The target is a transcription elongation factor from Thermoprotei, or possibly one domain of it.

Target sequence: MGRRKKRKKVVPKVVKRLPKIFLCPNCGRQSLSIAMTPIEGSDYSEAVARCGECGLCIKVVVPKLYQPVDAYGKVIDIFESFEGDIEEAISRNECIGGGANTNEPGESGEVPP

Starting nanobody, numbered sequentially along the chain: QVQLQESGGGLVQPGGSLRLSCAASGDISNYNWRGWYRQSPGKQRELVATIFGSGGTHHVYSVKGRFTISRENAKNAWYLQMNSLKPEDTGVYYCHAMSLNGRQSWGQGTQVTVSS

This is the structural model for those sequences.
């Protein structure tokens, strides 16, 4: 009873720092971590999002200047557009979006003017 | 402040249908992630379905093919159509909204009971 009132009414003051753990789009838990690895010799990084609860894994290539919160938007885009079986990919320990030839970074890359 | 209010819960027999509605008040423009969660007796609250800003949807495995999330942007509302209901669908259903910066809003919950 009391917990519903507090949760609905009170939003903590805005946290100014980038979260390291995000809401998983598959299981809904706050358990998705995003690791950013610069790709050698390029202006891009590989973002790997992994959920510690359900095992979701999503890879996406993003501009090197992206922060994890920016990569999270792309991770969500990949998740919602995936037409395969998410649970099968998880059971095979496979990452979505990380195909051999399908790492096309270009269409959403807003290059600073 | 965003406030969310559910409606449409109730008692239904196995195999029946219910439609839940969530109405949002306040400025919801930054809450691109909208969904439904449920909490069964003795369990943690769990995701049921999400509708994203693009209109894409996600349903968890246990409800896929039986439940459908939809939205009506002109009314700041989203819905959960629940068909082929089973006793294990019994629980309190909460509507949920989240912005990409992690701000969340929750409804009060509406009881759904599936029983003979």
């Amino acid at each position: 009873m009391g917990r519903r009132k507090k949760r609905k009414k009170v939003v903590p003051k805005v946290v100014k720092r980038l979260p390291k753990i995000f809401l998983c789009p598959n299981c809904g838990r706050q358990s998705l971590s995003i690791a950013m690895t610069p790709i050698e010799g390029s202006d891009y990084s590989e973002a790997v999002a992994r959920c510690g609860e359900c095992g979701l894994c999503i890879k996406v290539v993003v501009p090197k200047l992206y922060q994890p919160v920016d990569a999270y938007g792309k991770v969500i885009d990949i998740f919602e557009s995936f037409e395969g079986d998410i649970e099968e990919a998880i059971s095979r320990n496979e990452c979505i979006g990380g195909g051999a030839n399908t790492n096309e970074p270009g269409e959403s890359g807003e290059v600073p003017p | 402040q965003v406030q969310l209010q559910e409606s449409g819960g109730g008692l239904v027999q196995p195999g029946g249908s219910l439609r839940l509605s969530c109405a949002a008040s306040g400025d919801i423009s930054n809450y691109n992630w909208r969904g439904w969660y449920r909490q069964s007796p003795g369990k943690q609250r769990e995701l049921v379905a999400t509708i994203f800003g693009s209109g894409g949807t996600h349903h968890v495995y246990s409800v896929k093919g039986r439940f459908t999330i939809s939205r009506e942007n002109a009314k700041n509302a989203w819905y959960l159509q629940m068909n082929s209901l089973k006793p294990e669908d019994t629980g309190v259903y909460y509507c949920h909204a989240m912005s990409l910066n992690g701000r969340q809003s929750w409804g009060q919950g509406t009881q759904v009971t599936v029983s003979s």

All structures are computed, and the effects on binding estimated from them have not been tested by experiment.

The first trial makes S54Y in the binder's CDR2, where the serine forms a hydrogen bond with target E80. Computed binding goes down sharply, and the variant cannot be placed on the target with confidence. Tyrosine also carries a hydroxyl, but at the end of a bulky ring, probably too far out to replace that of serine.

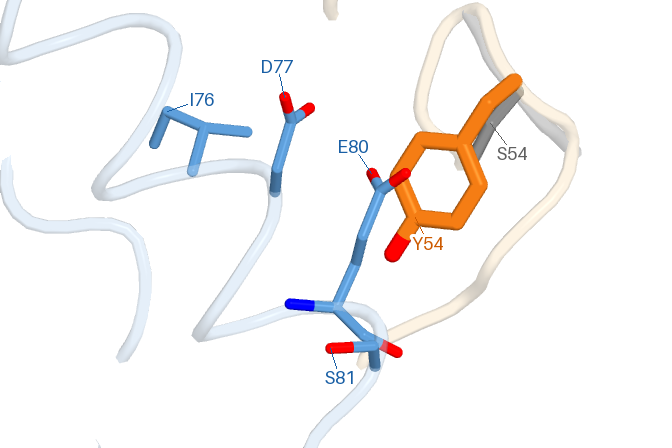
S54Y overlaid on the earlier pose near target I76, D77, E80 and S81, with the old side chain gray, the new one orange and target residues blue. These views use one predicted model apiece and draw its polar contacts as dashes; the discussion ignores those that don't recur across predictions.

The second trial pairs H58Q in CDR2 with M98Y in CDR3. The histidine rests against target N26 and F79 and hydrogen-bonds to the N26 backbone, while the methionine lies on target L23. The variant underperforms the starting design in silico. Binder Y98 keeps the L23 contact, bonds to its backbone and reaches target Y72, but Q58 holds only F79. Losing N26 may outweigh the gains in CDR3.

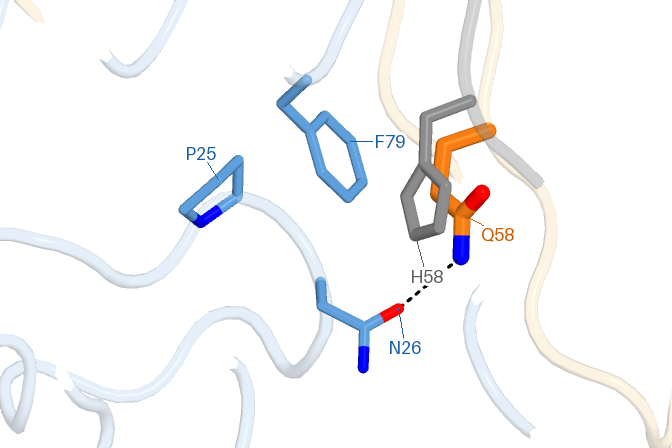
H58Q beside target P25, N26 and F79.

In the third trial, H58V replaces the same histidine, and Q104H changes a CDR3 glutamine that just grazes target Q30. The pair is far inferior by the score and yields no reliable pose. Valine has no side-chain group for the bond to target N26, a plausible cost, although Q104H may contribute.

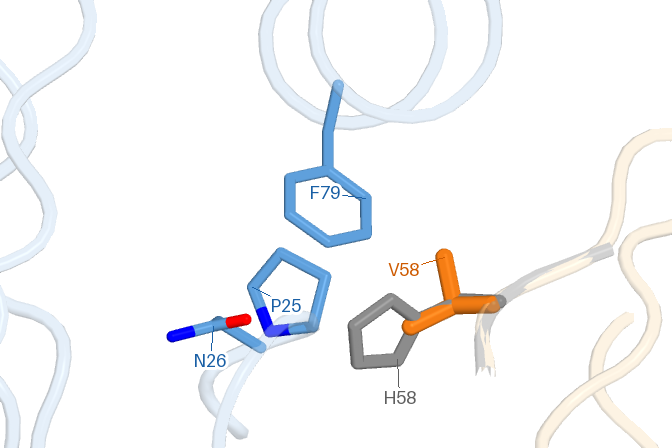
H58V overlaid on the earlier pose near target P25, N26 and F79.

The fourth trial combines F52T with H96N. The CDR2 phenylalanine sits against I76, F79 and E80 of a target helix, whereas the CDR3 histidine only brushes target L23. These mutations are expected to reduce affinity greatly, and the binder's position becomes uncertain. Threonine offers much less nonpolar surface than a phenyl ring, making it the likelier cause.

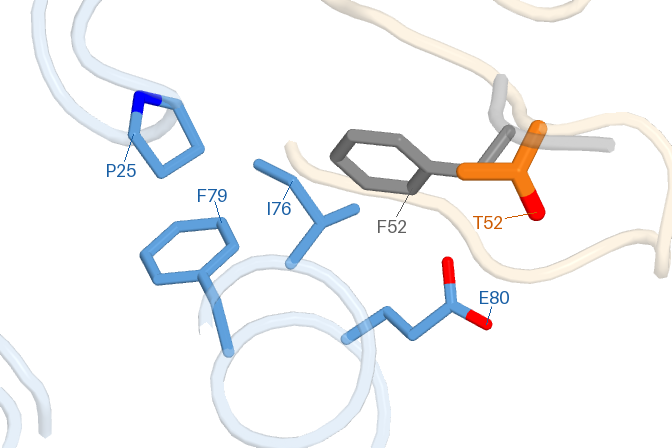
F52T overlaid on the earlier pose near target P25, I76, F79 and E80.

F52T returns in the fifth trial, now with L100I, which alters a CDR3 leucine lying against target Y72. Computed binding again falls steeply, with no dependable model of the complex. Isoleucine preserves the size and hydrophobicity of leucine, so suspicion rests mainly on the mutation these two trials share.

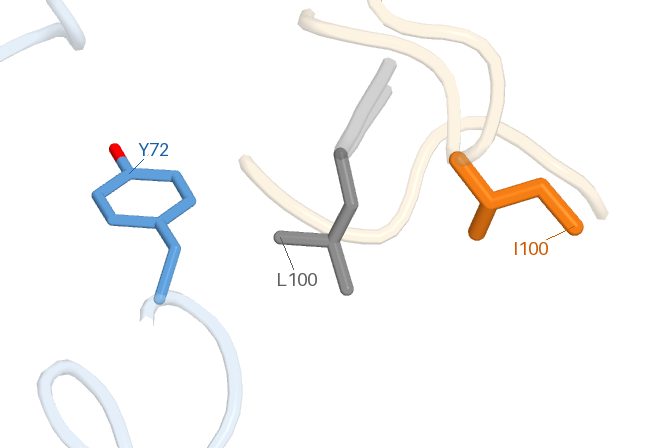
L100I overlaid on the earlier pose near target Y72.

The sixth trial makes F52N and S54A, changing both the ring on the target helix and the serine bonded to target E80. The variant underperforms by a wide margin in silico and has no trustworthy pose. Asparagine is a small, polar substitute for phenylalanine, and alanine lacks the serine hydroxyl, so either could be responsible.

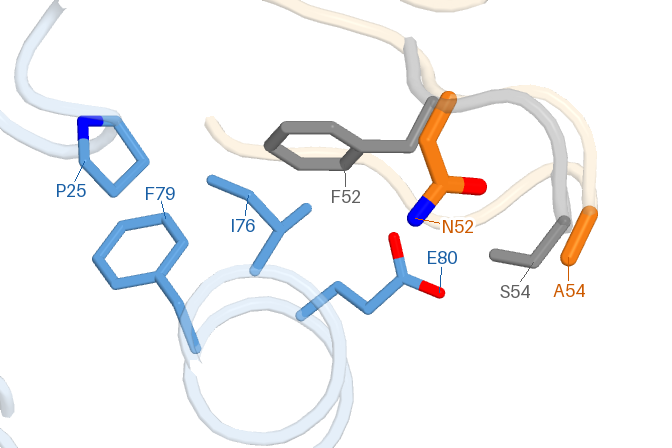
F52N and S54A overlaid on the earlier pose near target P25, I76, F79 and E80.

The seventh trial joins F52L to L100S, replacing the binder residues that cover target I76, F79 and E80 on one side and Y72 on the other. The result is far inferior by the score, and its placement is unresolved. Leucine at position 52 stays hydrophobic but may not substitute for a flat ring, while serine at 100 gives up nonpolar surface as well.

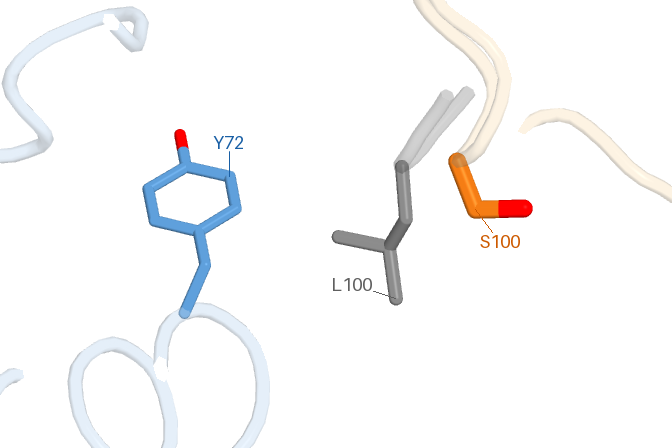
L100S overlaid on the earlier pose near target Y72.

The eighth trial introduces G56K in CDR2 and G102A in CDR3, at glycines that have no consistent contact with the target. This variant outperforms the starting design in silico and becomes the running best. Binder A102 settles against target F22, and K56 lightly touches target E80 and S81. Target Y72 also changes partners, from binder L100 to M98. The added methyl group and a positive charge near a glutamate could both help, but their effects are not separated.

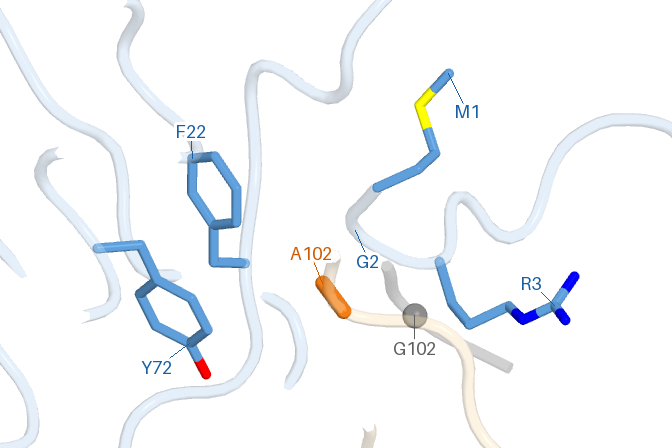
G102A with target M1, G2, R3, F22 and Y72.

Starting from this design, the ninth trial makes S54G and A102K, at the serine bonded to target E80 and the alanine on target F22. A large reduction in affinity is expected, and no pose is well supported. Glycine cannot supply the side-chain hydrogen bond, and lysine may be unwelcome near the target's basic N-terminal region.

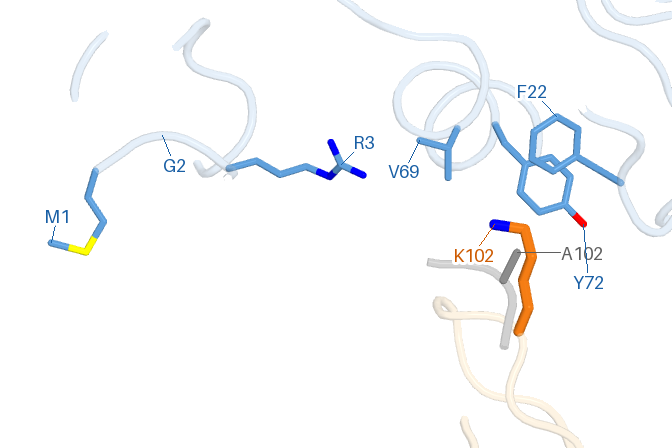
A102K with target M1, G2, R3, F22, V69 and Y72.

The tenth trial combines W33R in CDR1 with F52A. Both aromatic residues touch target I76, and the phenylalanine also covers F79 and E80. Computed binding goes down markedly. Binder R33 only skims I76 and E80, and A52 retains just E80. Elsewhere, binder S54 and Q104 lose their hydrogen bonds to target E80 and Q30, and M98 leaves target L23. Removing both rings appears to loosen the interface well beyond the mutated sites.

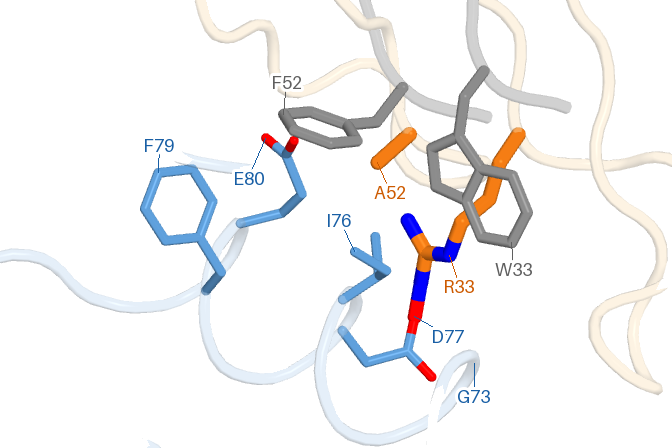
W33R and F52A with target G73, I76, D77, F79 and E80.

The eleventh trial makes H58N and Q104Y. The histidine engages target N26 and F79, and in the running best the glutamine lies on target L23 and bonds to Q30. The variant is heavily inferior by the score and cannot be positioned reliably. Asparagine may fill the histidine's site poorly, or tyrosine may be too bulky for the glutamine's.

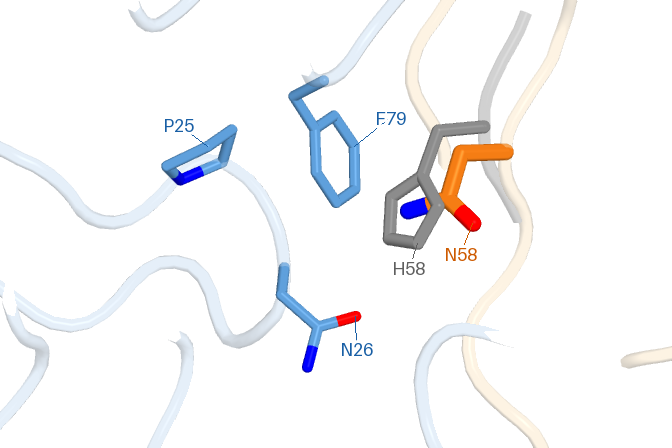
H58N with target P25, N26 and F79.

In the twelfth trial, F52L, at the ring on the target helix, accompanies N101S, at a CDR3 asparagine in marginal contact with target V69. Computed binding drops a long way, and the pose is again uncertain. Leucine has now fared badly with different partner mutations, suggesting that hydrophobicity alone is insufficient at binder position 52.

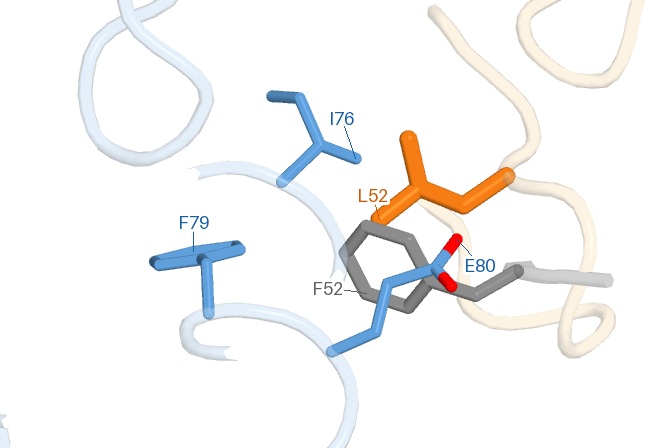
F52L with target I76, F79 and E80.

The thirteenth trial pairs G53K, at a CDR2 glycine that grazes target E80, with H58N, at the histidine on target N26 and F79. It greatly underperforms the running best in silico. Yet binder N58 bonds to the backbone of target P25 and N26 and keeps F79, while K53 still grazes E80 and K56 moves against it. These contacts do not explain the loss. The histidine's ring may matter, or the loop may need its glycine.

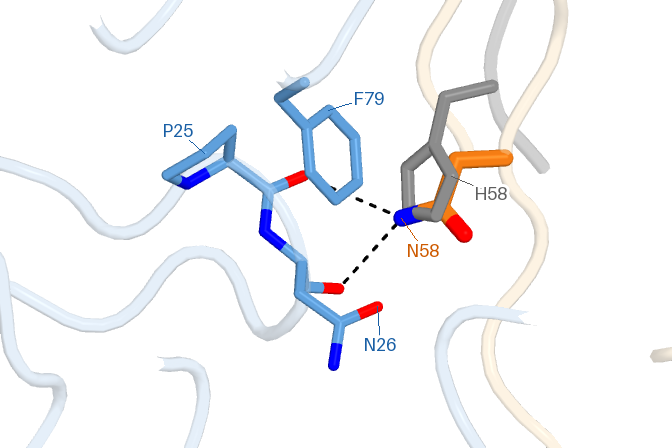
H58N beside target P25, N26 and F79.

The fourteenth trial makes F52Y and G53V, at the phenylalanine on target I76, F79 and E80 and the neighboring glycine. The mutations are expected to reduce affinity, though less severely than the other pairs that alter position 52. Binder Y52 preserves the phenylalanine's contacts, V53 has no lasting partner, and K56 gains a salt bridge to target E83. Keeping a ring probably limits the damage, and the cost could come from the added hydroxyl or from valine straining the loop.

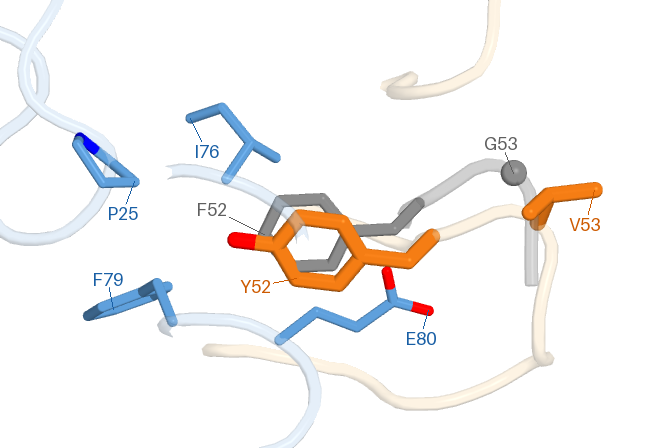
F52Y and G53V with target P25, I76, F79 and E80.

The fifteenth trial tests H58R alone, replacing the histidine that bridges target N26 and F79. Computed binding goes down. The arginine stays on F79 but bonds to the backbone of target F79, E80 and F82 instead of N26. Framework Y37 of the binder also loses its bond to the backbone of target G28. The longer side chain seems to trade a hold on the target's loop for a less useful one at the end of the helix.

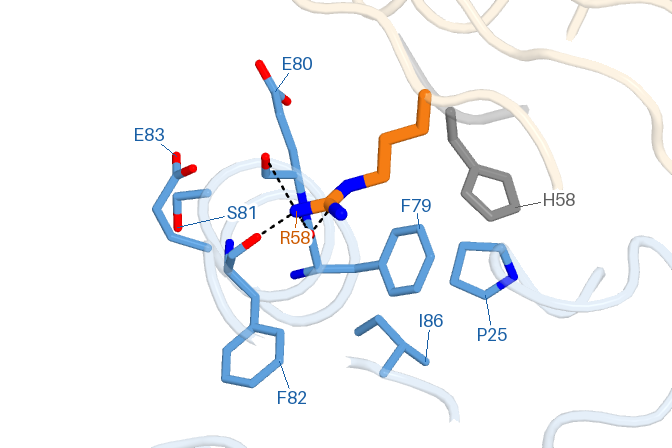
H58R with target P25, F79, E80, S81, F82, E83 and I86.

The sixteenth trial combines H96V and N101M, at CDR3 residues that lightly touch target L23 and V69, respectively. The variant is inferior by the score. Binder M101 makes firmer contact with V69, but V96 has no regular partner, M98 leaves target Y72, and Q104 loses its bond to target Q30. A shift across CDR3 may cancel the local gain.

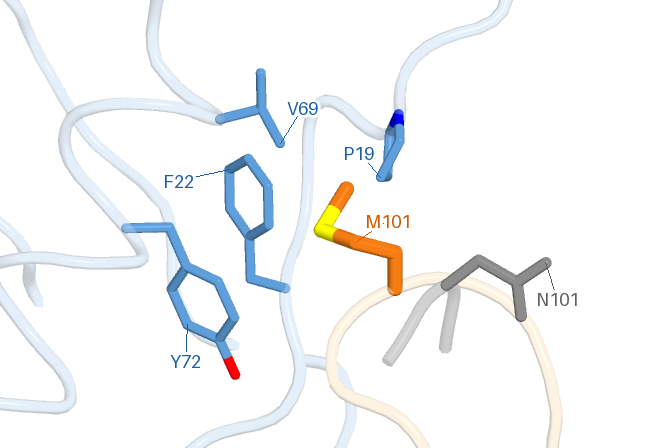
N101M near target P19, F22, V69 and Y72, with the earlier binder overlaid on the new pose.

The seventeenth trial makes K56R and A102Q. The lysine brushes target E80 and S81, and the alanine rests on target F22. Together the mutations are expected to enhance affinity, and both enter the running best. Binder R56 lies more fully against E80 and S81, while Q102 keeps F22, reaches target Y72 and hydrogen-bonds to the backbone of target L23. Binder Q104 gives up its bond to target Q30. Arginine's broad, flat end and glutamine's uncharged amide plausibly suit these sites, though neither is tested alone.

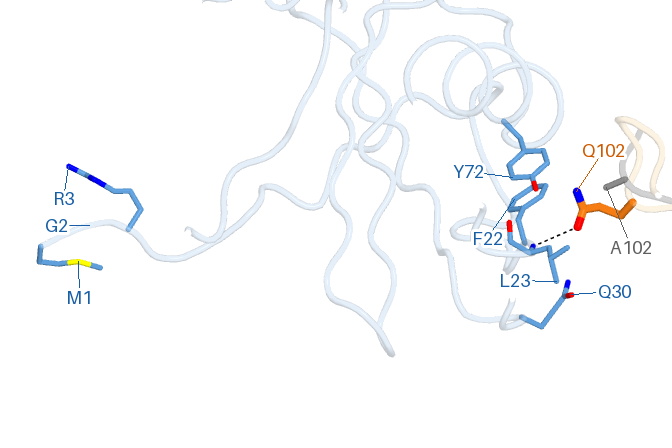
A102Q with target M1, G2, R3, F22, L23, Q30 and Y72.

The eighteenth trial pairs S54G, at the serine bonded to target E80, with L100M, at a leucine that now lies on target G73. The variant underperforms substantially in silico. Binder M100 keeps the G73 contact and F52 gains target P25, but G54 only grazes E80. The missing hydrogen bond is the likeliest cause, in keeping with the other replacements of this serine.

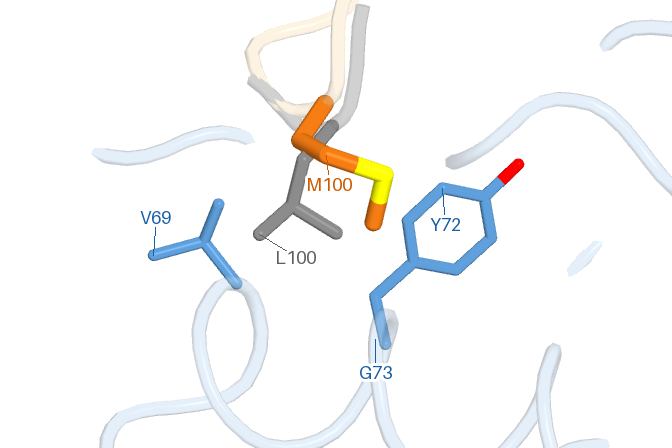
L100M with target V69, Y72 and G73.

The nineteenth trial makes N101Y alone, at the asparagine that just reaches target V69. The variant is superior by the score and becomes the running best. The tyrosine lies against both L18 and V69 of the target, and its ring probably covers nonpolar surface that the short, polar asparagine leaves exposed.

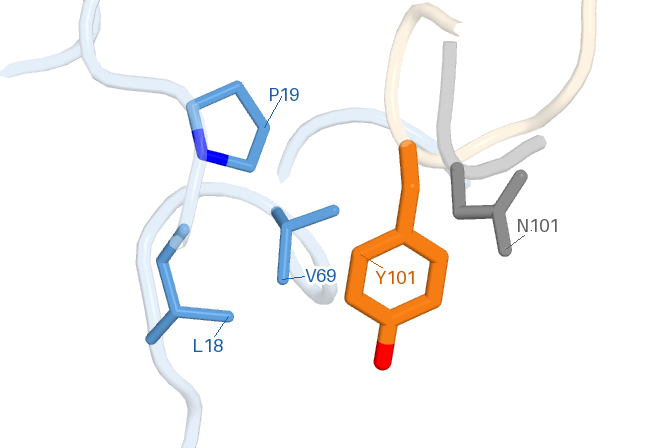
N101Y with target L18, P19 and V69.

The best design overall carries G56R, N101Y and G102Q. Its computed binding is far above that of the starting nanobody, and its interface is predicted with confidence.

Final sequence: QVQLQESGGGLVQPGGSLRLSCAASGDISNYNWRGWYRQSPGKQRELVATIFGSGRTHHVYSVKGRFTISRENAKNAWYLQMNSLKPEDTGVYYCHAMSLYQRQSWGQGTQVTVSS

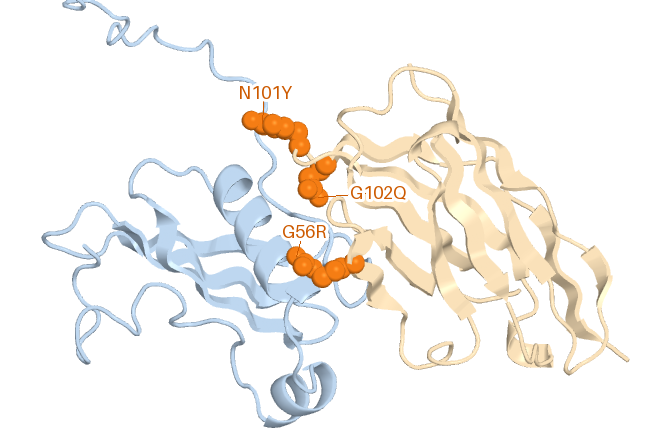
The whole final complex, with the target pale blue, the binder pale orange and the side chains that differ from the start as orange spheres.

Against this target, the predictions favor a binder that holds the helical surface and the adjoining loop together. On the helix, they favor aromatic rings at binder positions 33 and 52, with W33 on target I76 and F52 across I76, F79 and E80. Beside these, they favor serine at 54 to bond with target E80, and arginine at 56 against E80 and S81. Binder H58 links target F79 to the N26 backbone. Framework Y37, Q44 and L47, which no trial varies, hold the target loop from C27 to R29.

In CDR3, the predictions favor nonpolar M98 on target L23 and Y72, with L100 on target V69 and an aromatic residue at 101 spanning L18 and V69. Uncharged amides suit the neighboring sites. Binder Q102 lies on target P19 and F22 and bonds to the L23 backbone, and both it and Q104 bond to target Q30 in the final model.

The predictions argue against removing the ring at binder position 52 or replacing S54 or H58. With less certainty, since these mutations appear only in pairs, they also disfavor replacing G53 or H96 and placing lysine at 102. New hydrogen bonds or salt bridges do not by themselves ensure a predicted gain. The favored changes keep the central contacts intact and add side-chain surface at positions that begin with little or no contact.